# Nanobody variants against a cupin mannose-6-phosphate isomerase

The target is a cupin-superfamily mannose-6-phosphate isomerase from Bacillota: MNRMSDITDCGPEPFVVNIDKVTKQNQNYRTTLWTGKHLQLTLMSIPSGGDIGLEMHPDVDQFIRVEDGVGIVQMGSSKDKLDYQRNVDSQYAIFVPAGTWHNVINIGNRPLKVYTIYAPPHHPKGTVHATKQAAQKSHD

The starting nanobody binder, numbered sequentially along its chain, is: EVQLVESGGGLVQPGRSLTLSCAASGFTVSRYIMGWYRQAPGKQRELVAAILFEVTNYADSVKGRFTISRDNAKNSIYLQMNSLRPEDTALYYCAALFPLEGKTYWGQGTQVTVSS

Predicted complex (target, then binder):
Amino acid sequence: MNRMSDITDCGPEPFVVNIDKVTKQNQNYRTTLWTGKHLQLTLMSIPSGGDIGLEMHPDVDQFIRVEDGVGIVQMGSSKDKLDYQRNVDSQYAIFVPAGTWHNVINIGNRPLKVYTIYAPPHHPKGTVHATKQAAQKSHD
Amino acid sequence: EVQLVESGGGLVQPGRSLTLSCAASGFTVSRYIMGWYRQAPGKQRELVAAILFEVTNYADSVKGRFTISRDNAKNSIYLQMNSLRPEDTALYYCAALFPLEGKTYWGQGTQVTVSS
Repeated sequence: MNRMSDITDCGPEPFVVNIDKVTKQNQNYRTTLWTGKHLQLTLMSIPSGGDIGLEMHPDVDQFIRVEDGVGIVQMGSSKDKLDYQRNVDSQYAIFVPAGTWHNVINIGNRPLKVYTIYAPPHHPKGTVHATKQAAQKSHD
Repeated sequence: EVQLVESGGGLVQPGRSLTLSCAASGFTVSRYIMGWYRQAPGKQRELVAAILFEVTNYADSVKGRFTISRDNAKNSIYLQMNSLRPEDTALYYCAALFPLEGKTYWGQGTQVTVSS
């Protein structure tokens, strides 16, 4: 039984999990872990040299926590003006206000393991994107 | 086409300094994450230093000894390596990360050997 393919969105029921363990175990580019009425948690695994994707959400605040790996976060007022840049690695938290262009790029030699909270929920419950390409094709 | 050419490697004694250079063509270094990675025999390739705009990142093992820099006019990046140790012996690669393409471009590498 392939344990990585068994991760299921457990929302909106009460749920307790070791977030560090499940984030590190996740092998999918994105998978939703818990979708509720007001927030959604997703797990992401970003391959070496890859990224979360340059995006802006006009009505969603986003929280990103790095559990393993090394990256650079970019944020700014437009896709062409990403003036805010910081190094991130394990235990760093990234707060992305609504309307902010942002990306996180994996500059390390192993997968960047993060979890992301969207408030309100952004992806359909149960979304699984095995790769960034799959995520790009399904744009929600 | 994207090309990265490393130079400046060599044999040096512990405690000495070297400067590595990477000349880039086919793209503008100021617009991409540029980095130095290294691979010692029998080990995985590891990040040494990276630069994007004013942000630099260093492996813990090299902080305070190595400095990455960029010269936009020469379309090049550099790695100043001070206080070299035998543990720094490795093949050093210049890299450019192109996340929208899902690709990293690599040079052929330049050997740095630190031995007494």

All structures and outcomes here are computed predictions, not laboratory measurements.

## 1. N57Y

What does N57Y, a tyrosine in the binder's CDR2, do? It is predicted to be tolerated, ranking about level with the start, which remains the baseline. Binder N57 hydrogen-bonds to target N87 and rests against target N87 and I107. Tyrosine loses the bond but also reaches target V70, so added surface may offset the loss.

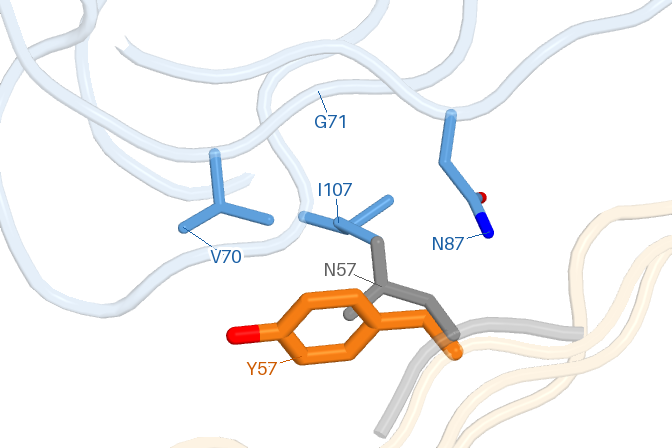
N57Y is shown with the old side chain gray, the new one orange, and target V70, G71, N87 and I107 blue. Here and below, any dashes link polar atoms that lie close in one sampled model; only those that persist from model to model count as bonds in the text.

## 2. V55I/P99L

How does V55I/P99L, enlarging residues in CDR2 and CDR3, fare? This mutant underperforms the baseline in silico. Originally, binder V55 lies against target Q85, while binder P99 meets target D51 and I105 and makes a backbone hydrogen bond to target K132. The mutant cannot be placed reliably, and this pairing does not separate the two changes.

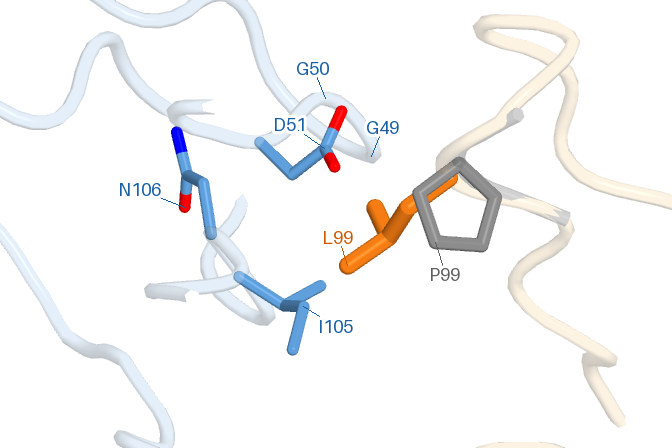
P99L, laid onto the earlier design's pose, appears beside target G49, G50, D51, I105 and N106.

## 3. N57T/T104Y

What about N57T/T104Y? The pair is predicted to destabilize the complex. One change replaces the amide that bonds to target N87, and the other puts a ring where binder T104 only grazes target G49. With no dependable model of the complex, either could be responsible.

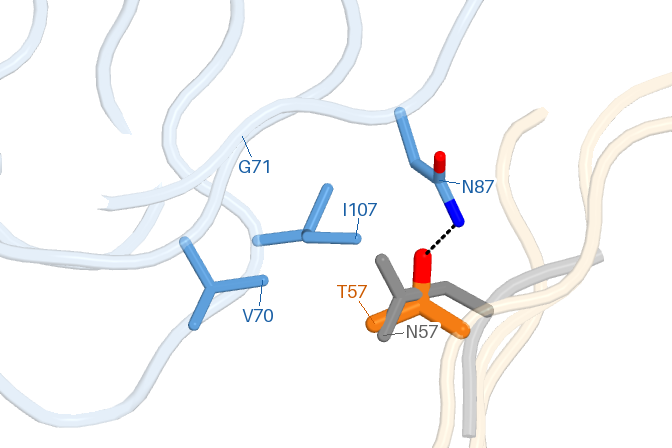
N57T is drawn with target V70, G71, N87 and I107.

## 4. I33V

Does removing one carbon from CDR1 with I33V matter? It is predicted to be advantageous, and this mutant becomes the baseline. Binder I33 touches target I72, I105 and I107, a hydrophobic patch on the strands, whereas valine keeps only I105. Lost contacts alone do not explain a gain, though the smaller side chain may ease crowding.

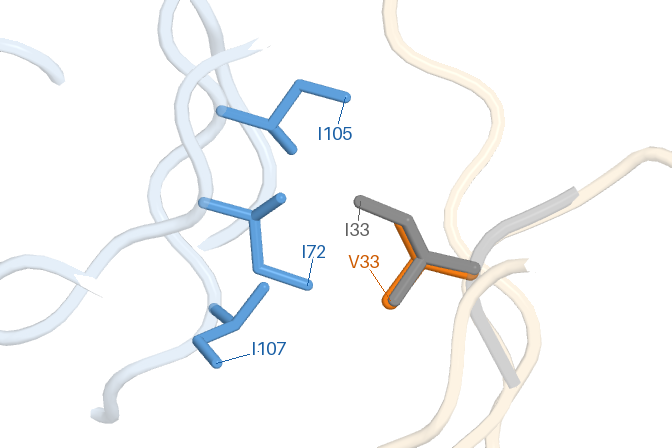
I33V is shown with target I72, I105 and I107.

## 5. F53N

What happens when F53N trades a CDR2 ring for an amide? The mutant outperforms the baseline in silico, so N53 is carried forward with V33. Phenylalanine simply leans on target Q85, while asparagine keeps that contact and adds a hydrogen bond. A polar partner seems to suit this glutamine better here.

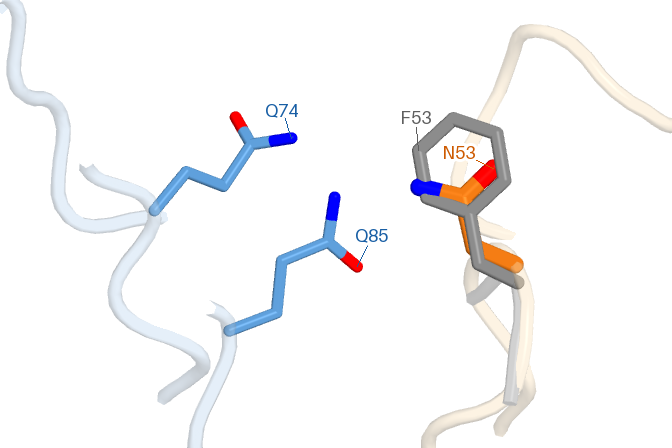
F53N appears next to target Q74 and Q85.

## 6. A50P

How does CDR2 respond to A50P? The change is predicted to be severely damaging. Binder A50 only brushes target I107, and the mutant has no trustworthy placement. Proline restricts the backbone and removes its amide hydrogen, which may distort the start of CDR2.

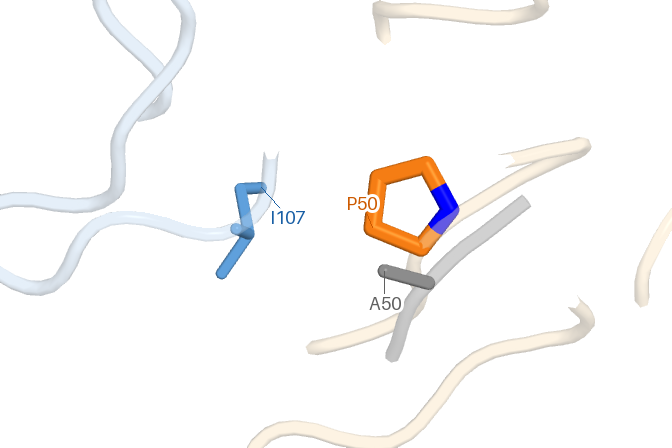
A50P is drawn beside target I107.

## 7. L52H/L100Q

What if L52H/L100Q makes two leucines polar? This mutant underperforms by a wide margin in silico. Binder L52, in CDR2, nestles against target I72, Q74 and Q85, whereas histidine hydrogen-bonds to the two glutamines. Binder V33 gains contact with target I72, but binder N53 loses its bond to target Q85.

In CDR3, L100 has no lasting contact, and glutamine only skims target K132 and Q136. The new bonds may not repay the lost packing, although neither change is tested alone.

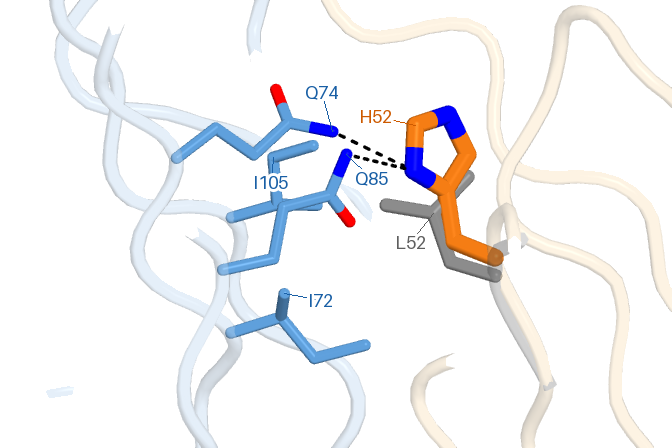
L52H is shown among target I72, Q74, Q85 and I105.

## 8. A50L

How does a larger hydrophobic residue, A50L, compare with alanine? It is predicted to destabilize the complex greatly. Alanine sits just within reach of target I107, and no reliable arrangement emerges for leucine. Together with the proline result, this suggests a site that needs a small residue with an ordinary backbone.

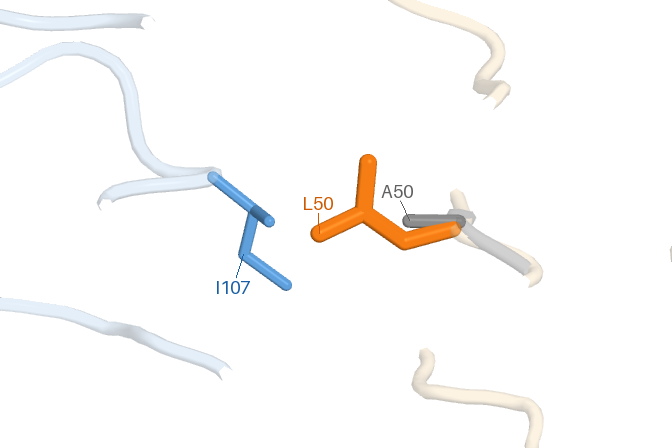
A50L is overlaid on the earlier design's pose, near target I107.

## 9. P99L

What does P99L do on its own? In silico, it heavily underperforms the baseline. Leucine keeps proline's contacts with target D51 and I105 and adds target G50, so the contacts do not account for the drop. Proline's ring may hold CDR3 in a useful shape.

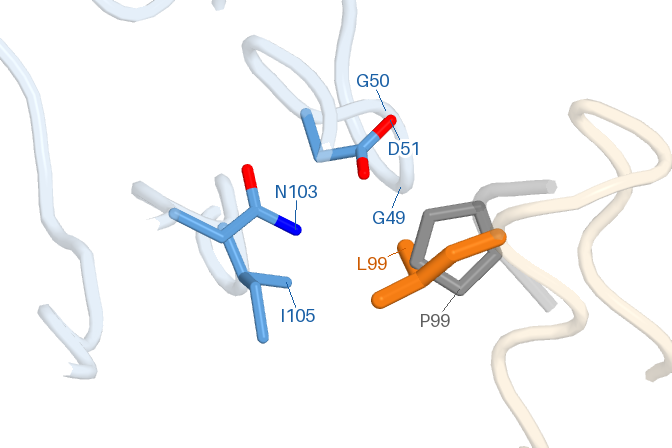
P99L appears with target G49, G50, D51, N103 and I105.

## 10. N57G

What follows when N57G removes a side chain altogether? The predicted damage is large. Glycine loses the hydrogen bond to target N87, hardly reaches that residue, and no longer meets target I107. Binder A50 now presses on target I107, and binder V55 on target R86 and N87, apparently without making up the difference.

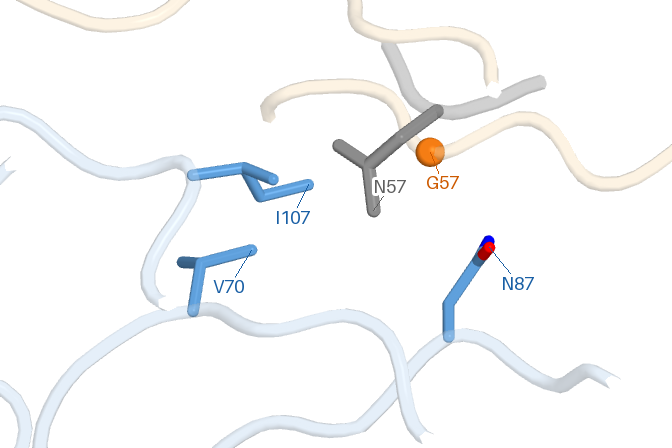
N57G is drawn with target V70, N87 and I107.

## 11. N57L

And N57L, which roughly keeps asparagine's size? This change is predicted to destabilize the complex sharply, and its binding geometry is uncertain. Leucine's side chain cannot hydrogen-bond to target N87, and may be too short to compensate by reaching target V70 as tyrosine does.

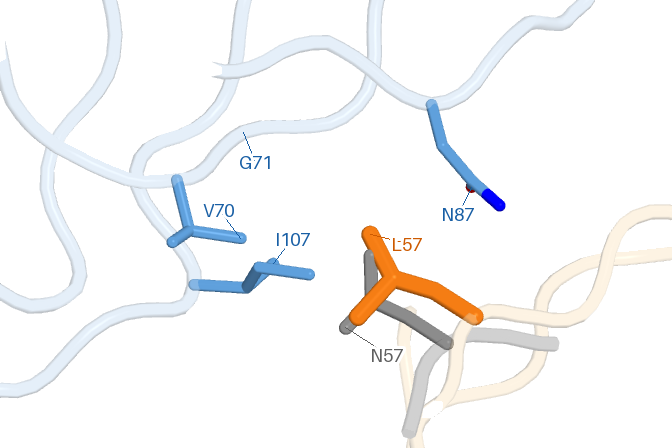
N57L is shown near target V70, G71, N87 and I107.

## 12. V55P/T56I

How do the neighbouring CDR2 changes V55P/T56I fare? Together they are predicted to be highly damaging. In the baseline, binder V55 contacts target Q85, and the backbone of binder T56 bonds to target N87. Proline might bend this stretch out of register, but the mutant's placement is unresolved and neither change is isolated.

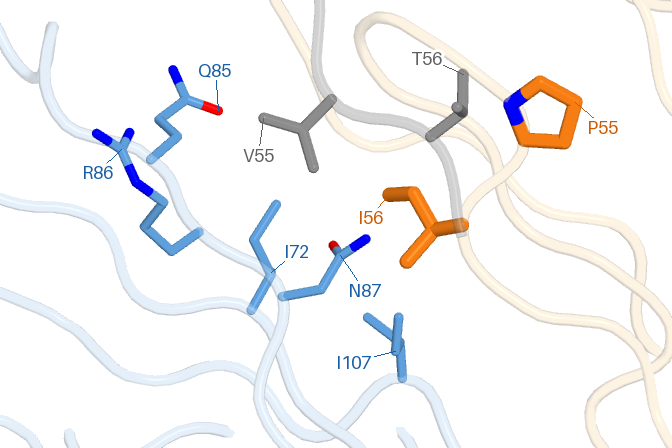
V55P/T56I appears alongside target I72, Q85, R86, N87 and I107.

## 13. L52F

What does an aromatic ring bring in L52F? The mutant underperforms badly in silico and settles into no convincing position. Leucine fits against target I72, Q74 and Q85, and phenylalanine may be too large or too rigid for that space, despite also being hydrophobic.

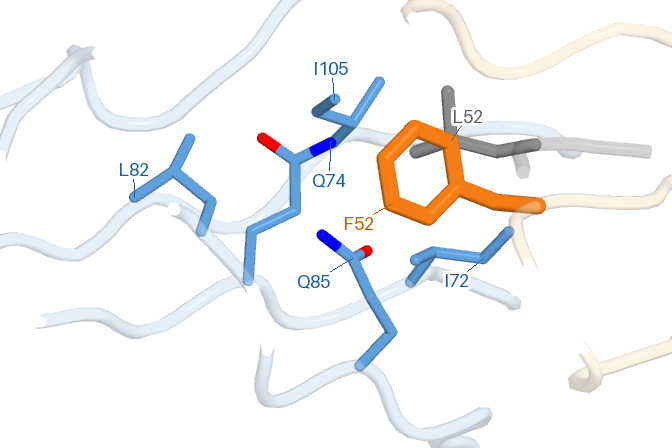
L52F is drawn among target I72, Q74, L82, Q85 and I105.

## 14. L52N

What about a small amide there, L52N? It is predicted to destabilize the complex strongly. Asparagine hydrogen-bonds to target Q85 but gives up leucine's packing, and binder V33 loses contact with target I105. The substitutions at this position suggest that both leucine's shape and its nonpolar surface matter.

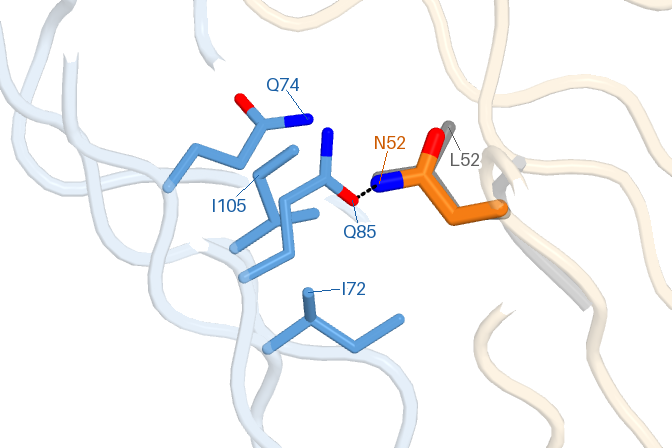
L52N is shown with target I72, Q74, Q85 and I105.

## 15. N57F

Where does N57F land? It underperforms in silico, though less severely than glycine or leucine. Like tyrosine, phenylalanine touches target V70, N87 and I107 without asparagine's hydrogen bond. These contacts do not explain why only tyrosine is tolerated; its hydroxyl or the different baseline may matter.

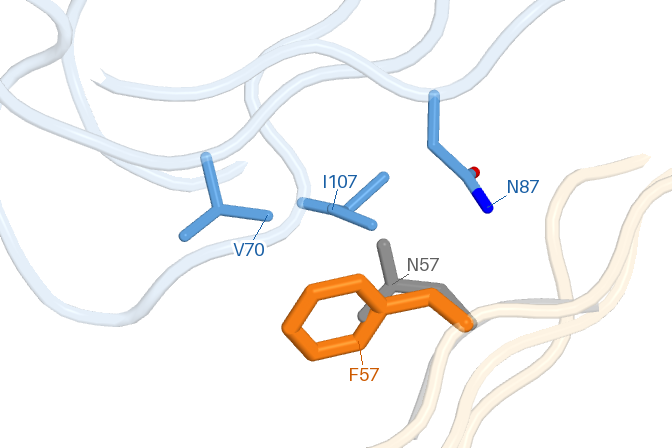
N57F appears beside target V70, N87 and I107.

## 16. R31K/T56L

What comes of R31K/T56L, spanning CDR1 and CDR2? The pair is predicted to stabilize the complex and joins the baseline. Neither arginine nor lysine at binder position 31 keeps in touch with the target, and binder L56 makes the same backbone bond to target N87 as threonine. The contacts leave the gain unexplained, and neither change can take the credit alone.

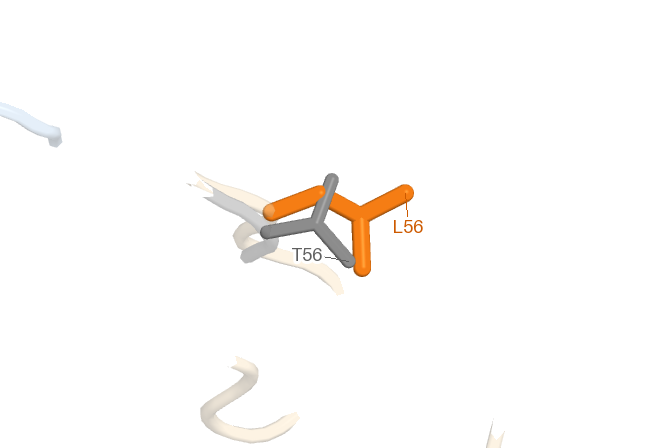
T56L is shown with no target residue close enough to draw.

## What the target wants

The best design carries R31K/I33V/F53N/T56L and far outperforms the start in silico, with moderate confidence in its modelled interface.

Its sequence is: EVQLVESGGGLVQPGRSLTLSCAASGFTVSKYVMGWYRQAPGKQRELVAAILNEVLNYADSVKGRFTISRDNAKNSIYLQMNSLRPEDTALYYCAALFPLEGKTYWGQGTQVTVSS

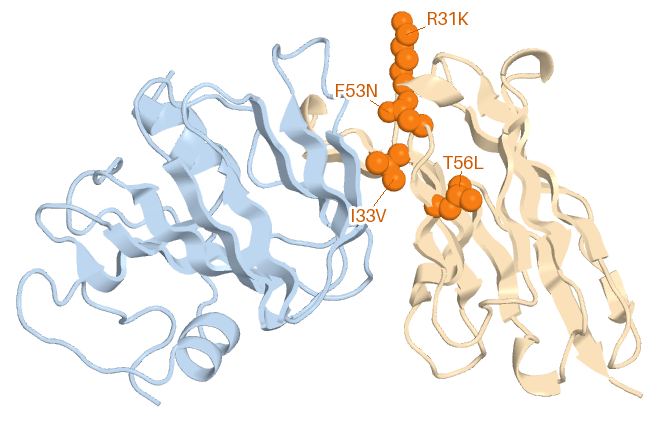
The whole final complex shows the target in pale blue, the binder in pale orange, and side chains that differ from the start as orange spheres.

The predictions favor modest nonpolar side chains over the target's isoleucine patch. Binder V33 and P99 cover target I105, binder L52 meets target I72, and binder L47 and L97 lie against target I107. Beside the patch, they favor asparagine at binder positions 53 and 57, hydrogen-bonding to target Q85 and N87 respectively, although tyrosine at 57 is tolerated in the starting design.

Backbone hydrogen bonds complete the modelled interface, linking binder Y37, R45, L56 and P99 to target I107, N109, N87 and K132 respectively. Binder positions 37, 45, 47 and 97 are never varied, so their preferences remain open.

On the binder, the predictions favor keeping alanine at 50, leucine at 52, proline at 99 and the K31/L56 pair. They argue against proline or leucine at 50, aromatic or polar replacements at 52, and glycine, leucine or phenylalanine at 57. Both mutants that replace binder V55 also fall behind, though each carries a second change. An added hydrogen bond appears to help when the existing packing survives, and to be a poor trade when it displaces that packing.